Design review of a nanobody against a Botryosphaeriaceae cell wall beta-glucan synthesis protein

The target was a cell wall beta-glucan synthesis protein from the fungal family Botryosphaeriaceae, or possibly one domain of it. The site consisted of beta strands and their neighbouring loops, and the binder was a 126-residue nanobody (VHH).

Target sequence: MYFPTTTLLTGLIASLAAVASAQSGNPITVPAAKQINPAGKPFDIKWEPTTDGKVSLTLWKGATTNLQNITNIAENIDNSGTYTWTPPKSLAKAADYAVKLDAADGSFQYSSQFEISEA

Starting binder sequence: DVQLVESGGGLVQAGGSLRVSCAASGRTTGIEGVGWFRQAPGKEREFVAAIMLNFGKTYYADSVKGRFTISRDSAKNTVYLQMNSLKPEDTAVYYCAAMDFQRHGSVRSKGNYDYWGQGTQVTVSS

Structure prediction before any mutation:
């Protein structure tokens, strides 16, 4: 008794969906989701460079559909993939912060939301 | 729920200037940026300029850099495109577009704009 084996090509559809969502405009990898960064302590903001020209970093806070700009981090820096930032001690403790990267070509993205702690 | 109305188009001689306006009404909360696009007959709609409403950061197509200036008057919910040193190649319908908040994208991509005006004709004669 022979059963014909049907090979399903399942990987192709999933691959197309994954490519569409995550890789636009210098994806930020640090801060990671829920990463805790004490105010006053330096940490490296990290991203994967994909564009030519300078980038700018700004700090945002709030719900995804109502993020508010808090302060500049760095304006017109080299697109090297890293920037050491010391969050000001004056920043409120909260877990809904995000970093926005703006590129010279007009592409942009936000990091996952992360925490700034007091200590 | 955002309505965009362009105005100020018209006929102008090459080398002349024109200012087009984009007035926004309705729900404007959550709008991150406003862009201008243009479409010449037989061509795809192309990026001209954009302003991100945070910090007023501006972007231009290479073909208009140094000649066009985008600006805004937040009190009037209006964005302007000042077009100087106009060329016959600038002849097009100019569309205003607004971008809702999104986690990533590009100001240059028409697919990132959620709301569009009806367009205003700009004609540059030689």
């Amino acid at each position: 008794m022979y059963f014909p084996t049907t090979t399903l090509l399942t990987g192709l559809i999933a691959s197309l969906a994954a490519v569409a969502s995550a890789q636009s405009g210098n994806p930020i990898t640090v801060p990671a989701a829920k990463q805790i960064n004490p105010a006053g302590k330096p940490f490296d903001i990290k991203w994967e460079p994909t564009t030519d020209g300078k980038v700018s970093l700004t700090l945002w806070k709030g719900a995804t559909t109502n993020l508010q700009n808090i302060t500049n981090i760095a304006e017109n820096i080299d697109n090297s993939g890293t920037y050491t930032w010391t969050p000001p001690k004056s920043l409120a403790k909260a877990a809904d912060y995000a970093v926005k990267l703006d590129a010279a070509d007009g592409s942009f993205q936000y990091s996952s939301q992360f925490e700034i702690s007091e200590a | 729920d955002v309505q965009l109305v362009e105005s100020g188009g018209g006929l102008v001689q090459a080398g002349g200037s024109l200012r087009v306006s984009c007035a926004a009404s309705g729900r404007t909360t959550g709008i991150e940026g406003v862009g201008w696009f243009r479409q010449a007959p037989g061509k795809e709609r192309e990026f001209v300029a954009a302003i991100m409403l945070n910090f007023g950061k501006t972007y231009y197509a290479d073909s208009v850099k140094g000649r066009f200036t985008i600006s805004r008057d937040s009190a009037k919910n209006t964005v302007y495109l000042q077009m100087n040193s106009l060329k016959p190649e600038d002849t097009a319908v100019y569309y205003c577009a607004a971008m809702d908040f999104q986690r990533h994208g590009s100001v240059r991509s028409k697919g990132n704009y959620d709301y569009w005006g009806q367009g205003t004709q700009v004609t540059v004669s030689s």

All structures and binding outcomes here were computed predictions, and none was measured. Numbering is sequential along each chain and follows no antibody scheme.

In the starting model, the binder's third complementarity-determining region (CDR3) ran along a target strand, with Arg103, Gly105 and Val107 making backbone hydrogen bonds to target Tyr110, Phe108 and Gly106, respectively. CDR2 touched target residues including Thr58, Trp60 and Asn69, while Glu32 in CDR1 hydrogen-bonded to target Tyr110. Each round mutated the incumbent, the best binder so far, and was judged against it.

1. The His104→Glu substitution was predicted to be roughly neutral for affinity. This CDR3 histidine had hydrogen-bonded to the backbone of target Ser21 and rested against target Gln109. Glutamate kept the latter contact and bonded to target Ser24 instead, while binder Phe101 lost touch with target Thr64. One polar interaction apparently stood in for another, and His104 was retained.

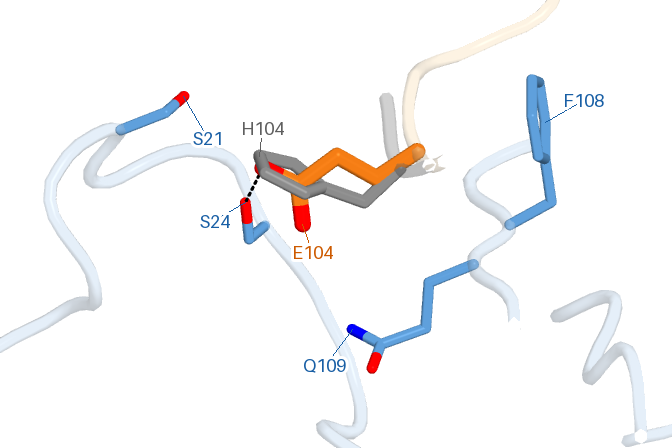
His104→Glu beside target Ser21, Ser24, Phe108 and Gln109, with the old side chain in gray, the new one in orange and target residues in blue. Dashes in these pictures mark polar contacts in a single prediction; some don't hold up in repeat predictions, and the text doesn't count them.

2. The predicted outcome of Gly105→Leu for target engagement was a large loss. Gly105 had occupied the middle of the paired CDR3 segment, bonded backbone to backbone with target Phe108. The mutant could not be placed reliably on the target, so its contacts were unknown. Glycine fits tight spaces and adopts backbone angles that other residues resist, and either property may have been needed here. The incumbent stood.

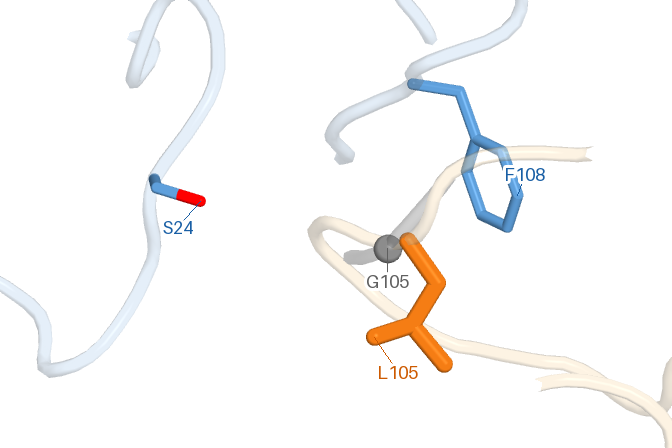
Gly105→Leu with target Ser24 and Phe108.

3. After Gln102→Gly, the computed affinity was much lower. The glutamine in CDR3 had lain against target Phe108, and without it the model gave no dependable binding arrangement. Glycine removes side-chain packing and also makes a loop more flexible, so the loss could have reflected either effect. The mutation was discarded.

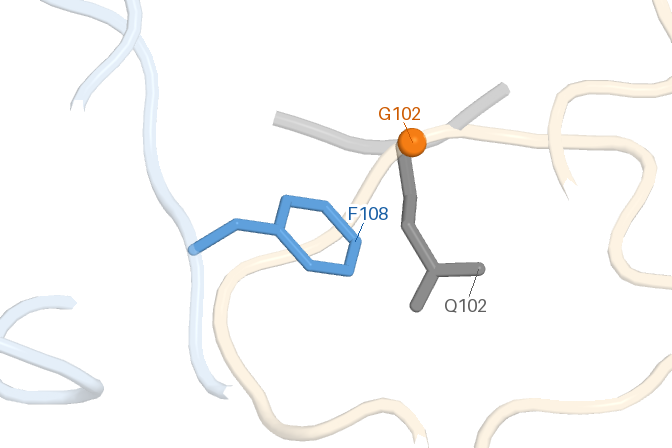
Gln102→Gly, laid onto the earlier design's pose, with target Phe108.

4. Gly105→Phe was predicted to render the binder far less potent at binding than the incumbent. Where glycine had paired with the backbone of target Phe108, there was again no trustworthy complex to inspect. An aromatic ring fared as poorly as the aliphatic leucine, suggesting that this position could not accept bulk while maintaining the strand pairing. Gly105 stayed.

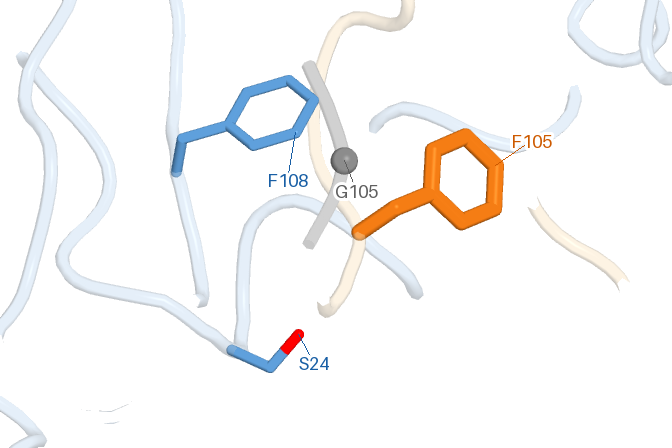
Gly105→Phe with target Ser24 and Phe108.

5. Carrying Gly33→Pro, the binder was predicted to bind better than the incumbent. Neither residue at this CDR1 position made a lasting contact with the target. The gains appeared in CDR3, where Arg103 now packed against target Tyr110 and added hydrogen bonds to that residue's backbone and to target Ser112. Proline restricts its own backbone, so it may have steadied CDR1 and indirectly helped position CDR3. This design became the incumbent.

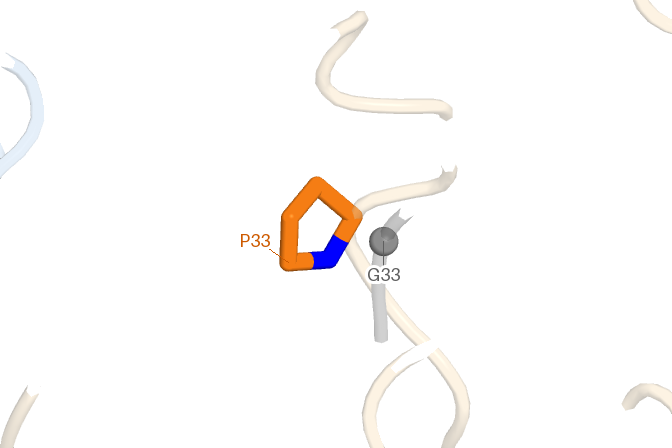
Gly33→Pro, with no target residue near enough to be drawn.

6. Adding Phe101→Ala was expected to make binding weaker. The CDR3 phenylalanine had bridged target Thr64, Leu67 and Tyr110, which alanine scarcely reached. Binder Arg103 also lost the contacts gained in round 5, and binder Glu32 came close to the similarly charged target Asp102. The ring probably both covered a nonpolar patch and supported the surrounding loop. Phe101 was kept.

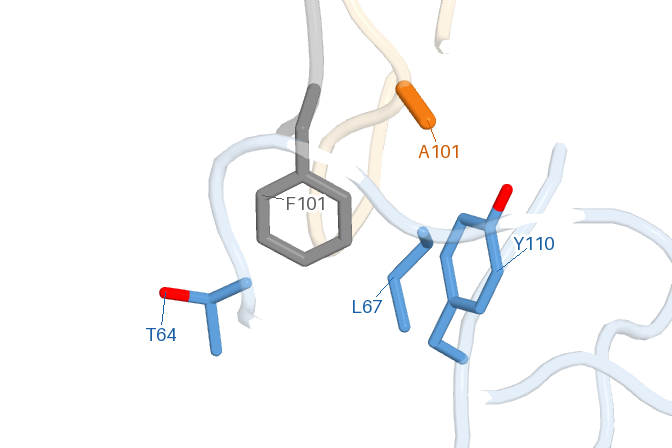
Phe101→Ala with target Thr64, Leu67 and Tyr110.

7. The Phe55→Leu substitution enhanced predicted affinity. In the incumbent, this CDR2 phenylalanine had contacted target Thr58 and Asn72. Leucine kept only the threonine contact, while binder Met52 settled against target Phe108. A smaller hydrophobic side chain may have let CDR2 sit more comfortably on the target, even though it touched less of the surface itself. Leu55 was carried forward alongside Pro33.

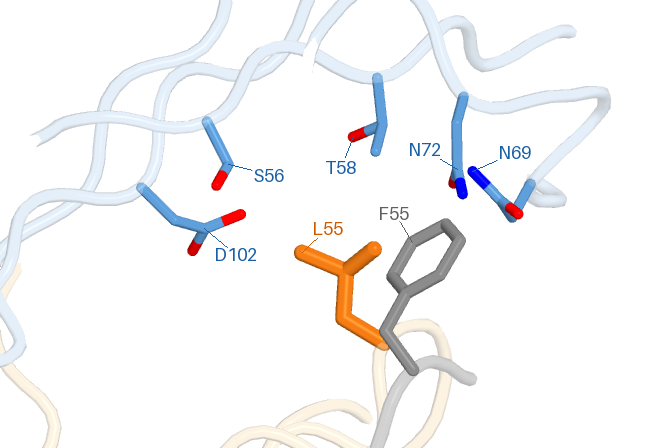
Phe55→Leu with target Ser56, Thr58, Asn69, Asn72 and Asp102.

8. The modelled outcome of Gln102→Arg + Asp114→Asn for target engagement was an improvement. Binder Arg102 lay against target Phe108 as glutamine had, and position 114, also in CDR3, had no persistent target contact before or after. A hydrogen bond from binder Thr29 to target Asn66 disappeared, so the contacts did not explain the gain. Arginine can interact favorably with an aromatic face, and both mutations made the binder's net charge more positive, but neither was tested alone. Both entered the incumbent.

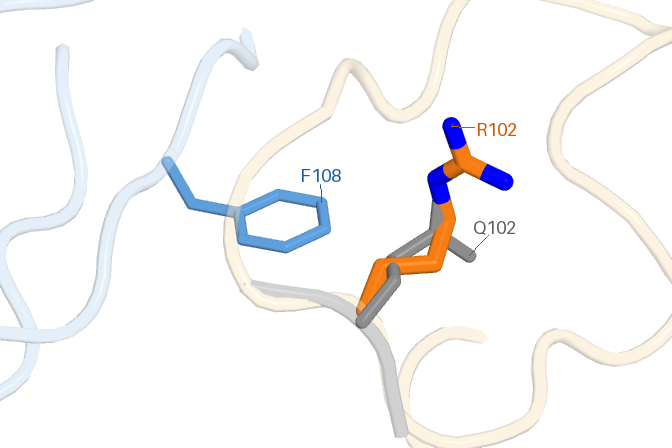
Gln102→Arg with target Phe108.

9. After Phe101→Ala + Lys110→Ala, the predicted affinity was far lower. Binder Ala101 still reached target Leu67 but lost target Thr64 and Tyr110. Binder Arg103 gave up its packing with target Tyr110 and its bond to target Ser112. Position 110 in CDR3 made no stable target contact as either residue. The drop exceeded that of round 6, but the incumbent had changed too, so the difference could not be assigned to removing the lysine. Neither mutation was kept.

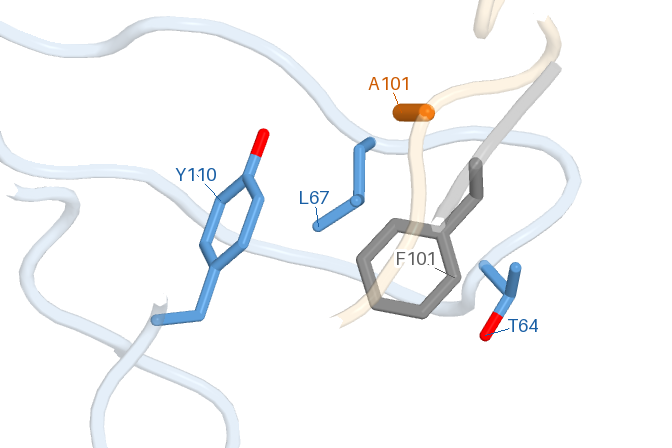
Phe101→Ala in the double mutant, with target Thr64, Leu67 and Tyr110.

10. Asn54→Val was predicted to render the binder more potent at binding than the incumbent. Both side chains at this CDR2 position rested on target Trp60 and Asn69. Valine plausibly suited the tryptophan better because a nonpolar group is less costly to withdraw from water than an amide. Elsewhere, binder Thr29 gained contact with target Gln68, while binder Glu32 approached target Asp102, a potential repulsion that did not cancel the gain. Val54 was adopted.

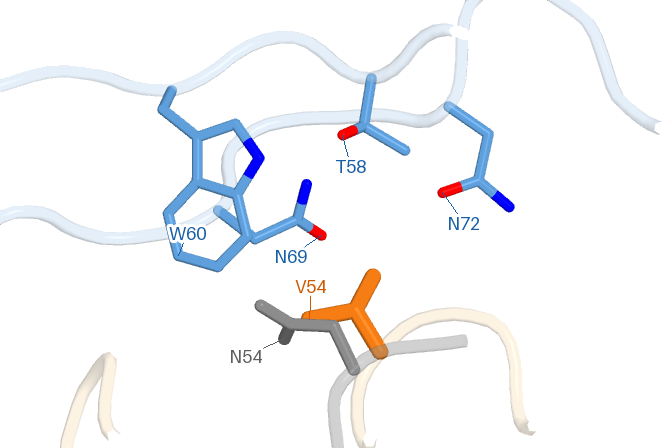
Asn54→Val with target Thr58, Trp60, Asn69 and Asn72.

11. Carrying Glu32→Asp + Arg103→Val, the binder was modelled as binding far worse than the incumbent. Binder Glu32 had leaned on target Trp60 and formed a salt bridge with target Lys100; the shorter aspartate lost the bridge and only grazed the ring. Binder Val103 preserved the backbone pairing with target Tyr110 but lost arginine's other contacts with it and with target Ser112. Binder Thr29 left target Gln68, and new contacts from binder Leu55 to target Ser56 and Asp102 did not compensate. Lost reach at either mutated position could have been responsible, and the pair was rejected.

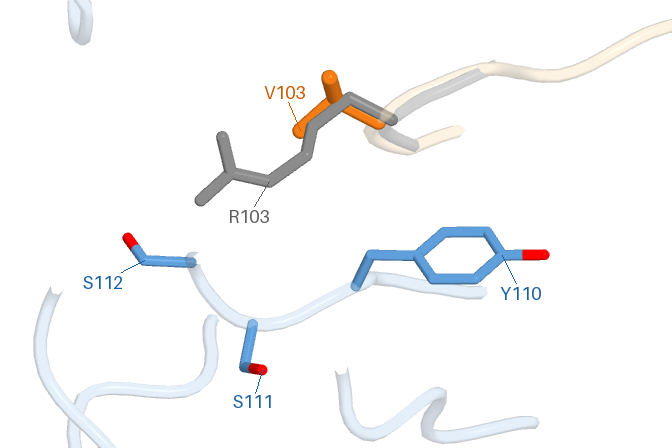
Arg103→Val with target Tyr110, Ser111 and Ser112.

12. Adding Arg102→Trp was expected to weaken binding. Tryptophan abandoned target Phe108 for target Thr64, Leu67, Tyr110, Ser112 and Gln113, territory partly occupied by its CDR3 neighbours. Binder Phe101 and Arg103 both lost their packing against target Tyr110, and the arginine also lost a hydrogen bond to that residue's backbone. The large ring seemed to win its contacts by displacing more useful ones. Arg102 remained.

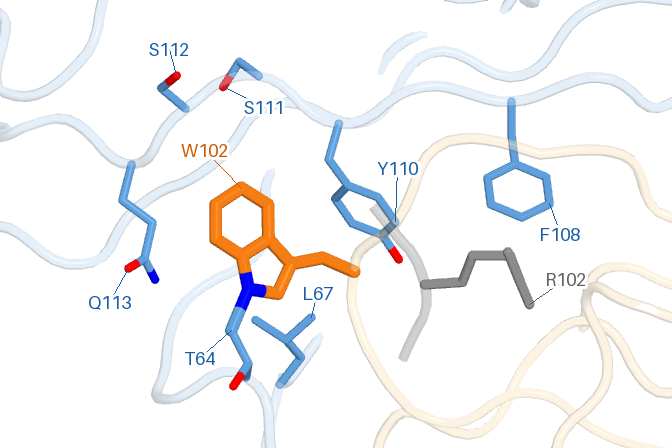
Arg102→Trp with target Thr64, Leu67, Phe108 and Tyr110 through Gln113.

13. The Ser106→Arg substitution was about neutral for computed affinity. This CDR3 serine had only brushed target Gly106, Ser107 and Phe108, whereas arginine packed against target Ser107. The position evidently had room for a long charged side chain, but the added contact brought no clear benefit. The incumbent was unchanged.

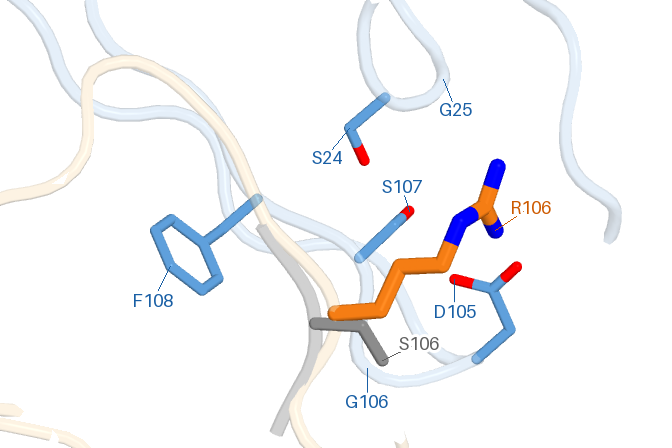
Ser106→Arg with target Ser24, Gly25 and Asp105 through Phe108.

14. The predicted outcome of Tyr59→Ser for target engagement was a large loss. The CDR2 tyrosine had covered target Ala104, Asp105 and Gly106 and hydrogen-bonded to the backbone of target Ala103. Serine retained only a marginal contact with the glycine, and binder Thr29 lost target Gln68. Keeping a hydroxyl was not enough, probably because the ring both supplied a packing surface and carried that hydroxyl within bonding distance. Tyr59 was retained.

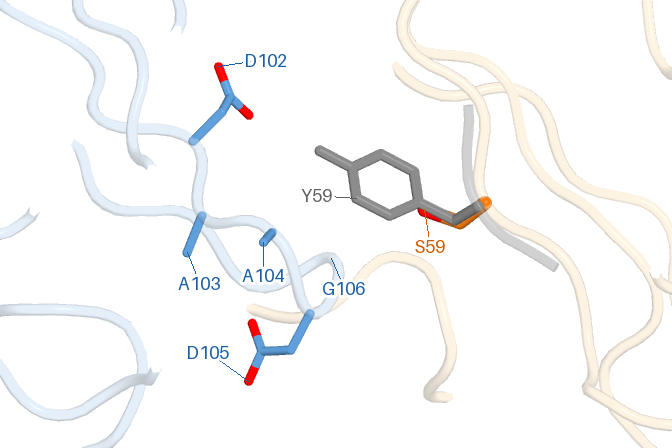
Tyr59→Ser with target Asp102 through Gly106.

15. After Met99→Leu + Val107→Tyr, the modelled affinity was much lower. Both CDR3 positions kept their contacts, Leu99 with target Phe108 and Tyr107 with target Gly106. The tyrosine also hydrogen-bonded to target Lys100 and Asp102 and pressed against target Asp102 and Phe108. Binder Met52 lost target Phe108, binder Thr29 traded target Gln68 for a bond to Asn66, and binder Glu32 was no longer close to target Asp102. Crowding around the target's Phe108 may have outweighed the new bonds, although the two mutations' effects could not be separated. Both were dropped.

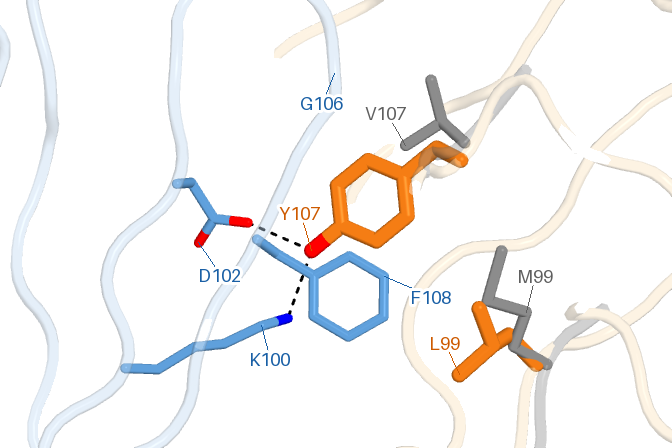
Met99→Leu + Val107→Tyr with target Lys100, Asp102, Gly106 and Phe108.

16. Arg27→Lys was predicted to leave the binder about as potent at binding as the incumbent. Either residue at this CDR1 position hydrogen-bonded to the backbone of target Thr65, suggesting that one long, positively charged donor served as well as the other. Arg27 stayed.

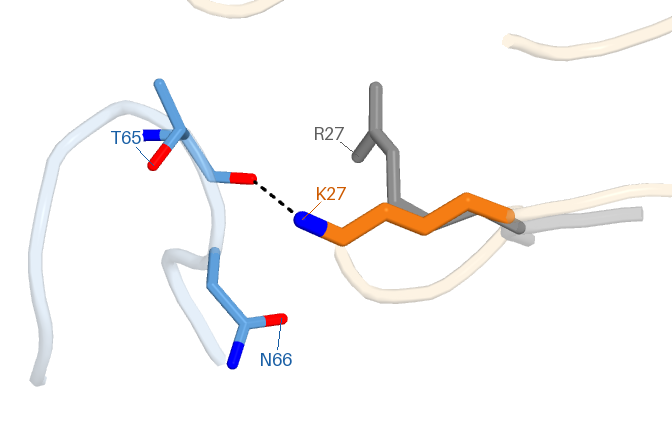
Arg27→Lys with target Thr65 and Asn66.

The best design overall emerged in round 10 and carried Gly33→Pro + Asn54→Val + Phe55→Leu + Gln102→Arg + Asp114→Asn. It was predicted to bind far better than the starting nanobody, and its interface was modelled with confidence.

Final binder sequence: DVQLVESGGGLVQAGGSLRVSCAASGRTTGIEPVGWFRQAPGKEREFVAAIMLVLGKTYYADSVKGRFTISRDSAKNTVYLQMNSLKPEDTAVYYCAAMDFRRHGSVRSKGNYNYWGQGTQVTVSS

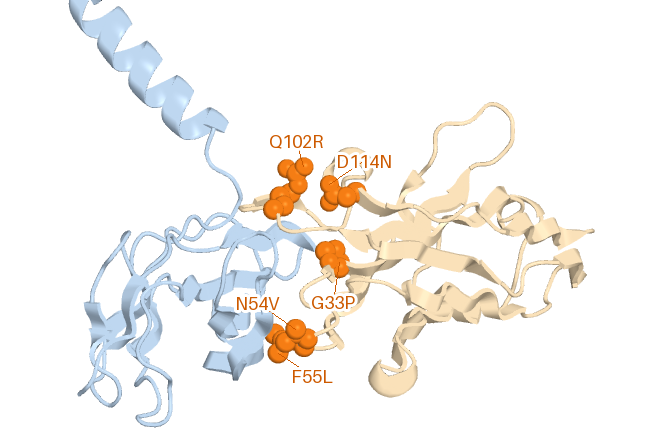
The whole final complex, with the target in pale blue, the binder in pale orange and side chains that differ from the start as orange spheres.

The predictions favored a binder whose CDR3 paired through positions 103, 105 and 107 with the target strand from Gly106 to Tyr110. Within that loop they favored glycine at 105, a phenylalanine ring at 101 spanning target Thr64, Leu67 and Tyr110, and a long, flexible side chain at 102 against target Phe108. In CDR2 they favored tyrosine at 59 over the target's Ala103 to Gly106 turn, with modest aliphatic residues at 54 and 55 against target Trp60 and Thr58. Proline at binder position 33 helped without a steady contact of its own. Binder Glu32, Met99, Arg103 and Val107 appeared worth preserving, though they were mutated only in pairs, while positions 27, 104 and 106 each tolerated the one replacement tried.

The predictions disfavored bulk at binder position 105, glycine or tryptophan at 102, and trimming the rings at 59 or 101. They also argued against large aromatic additions that gained contacts while displacing other binder residues from target Phe108 or Tyr110.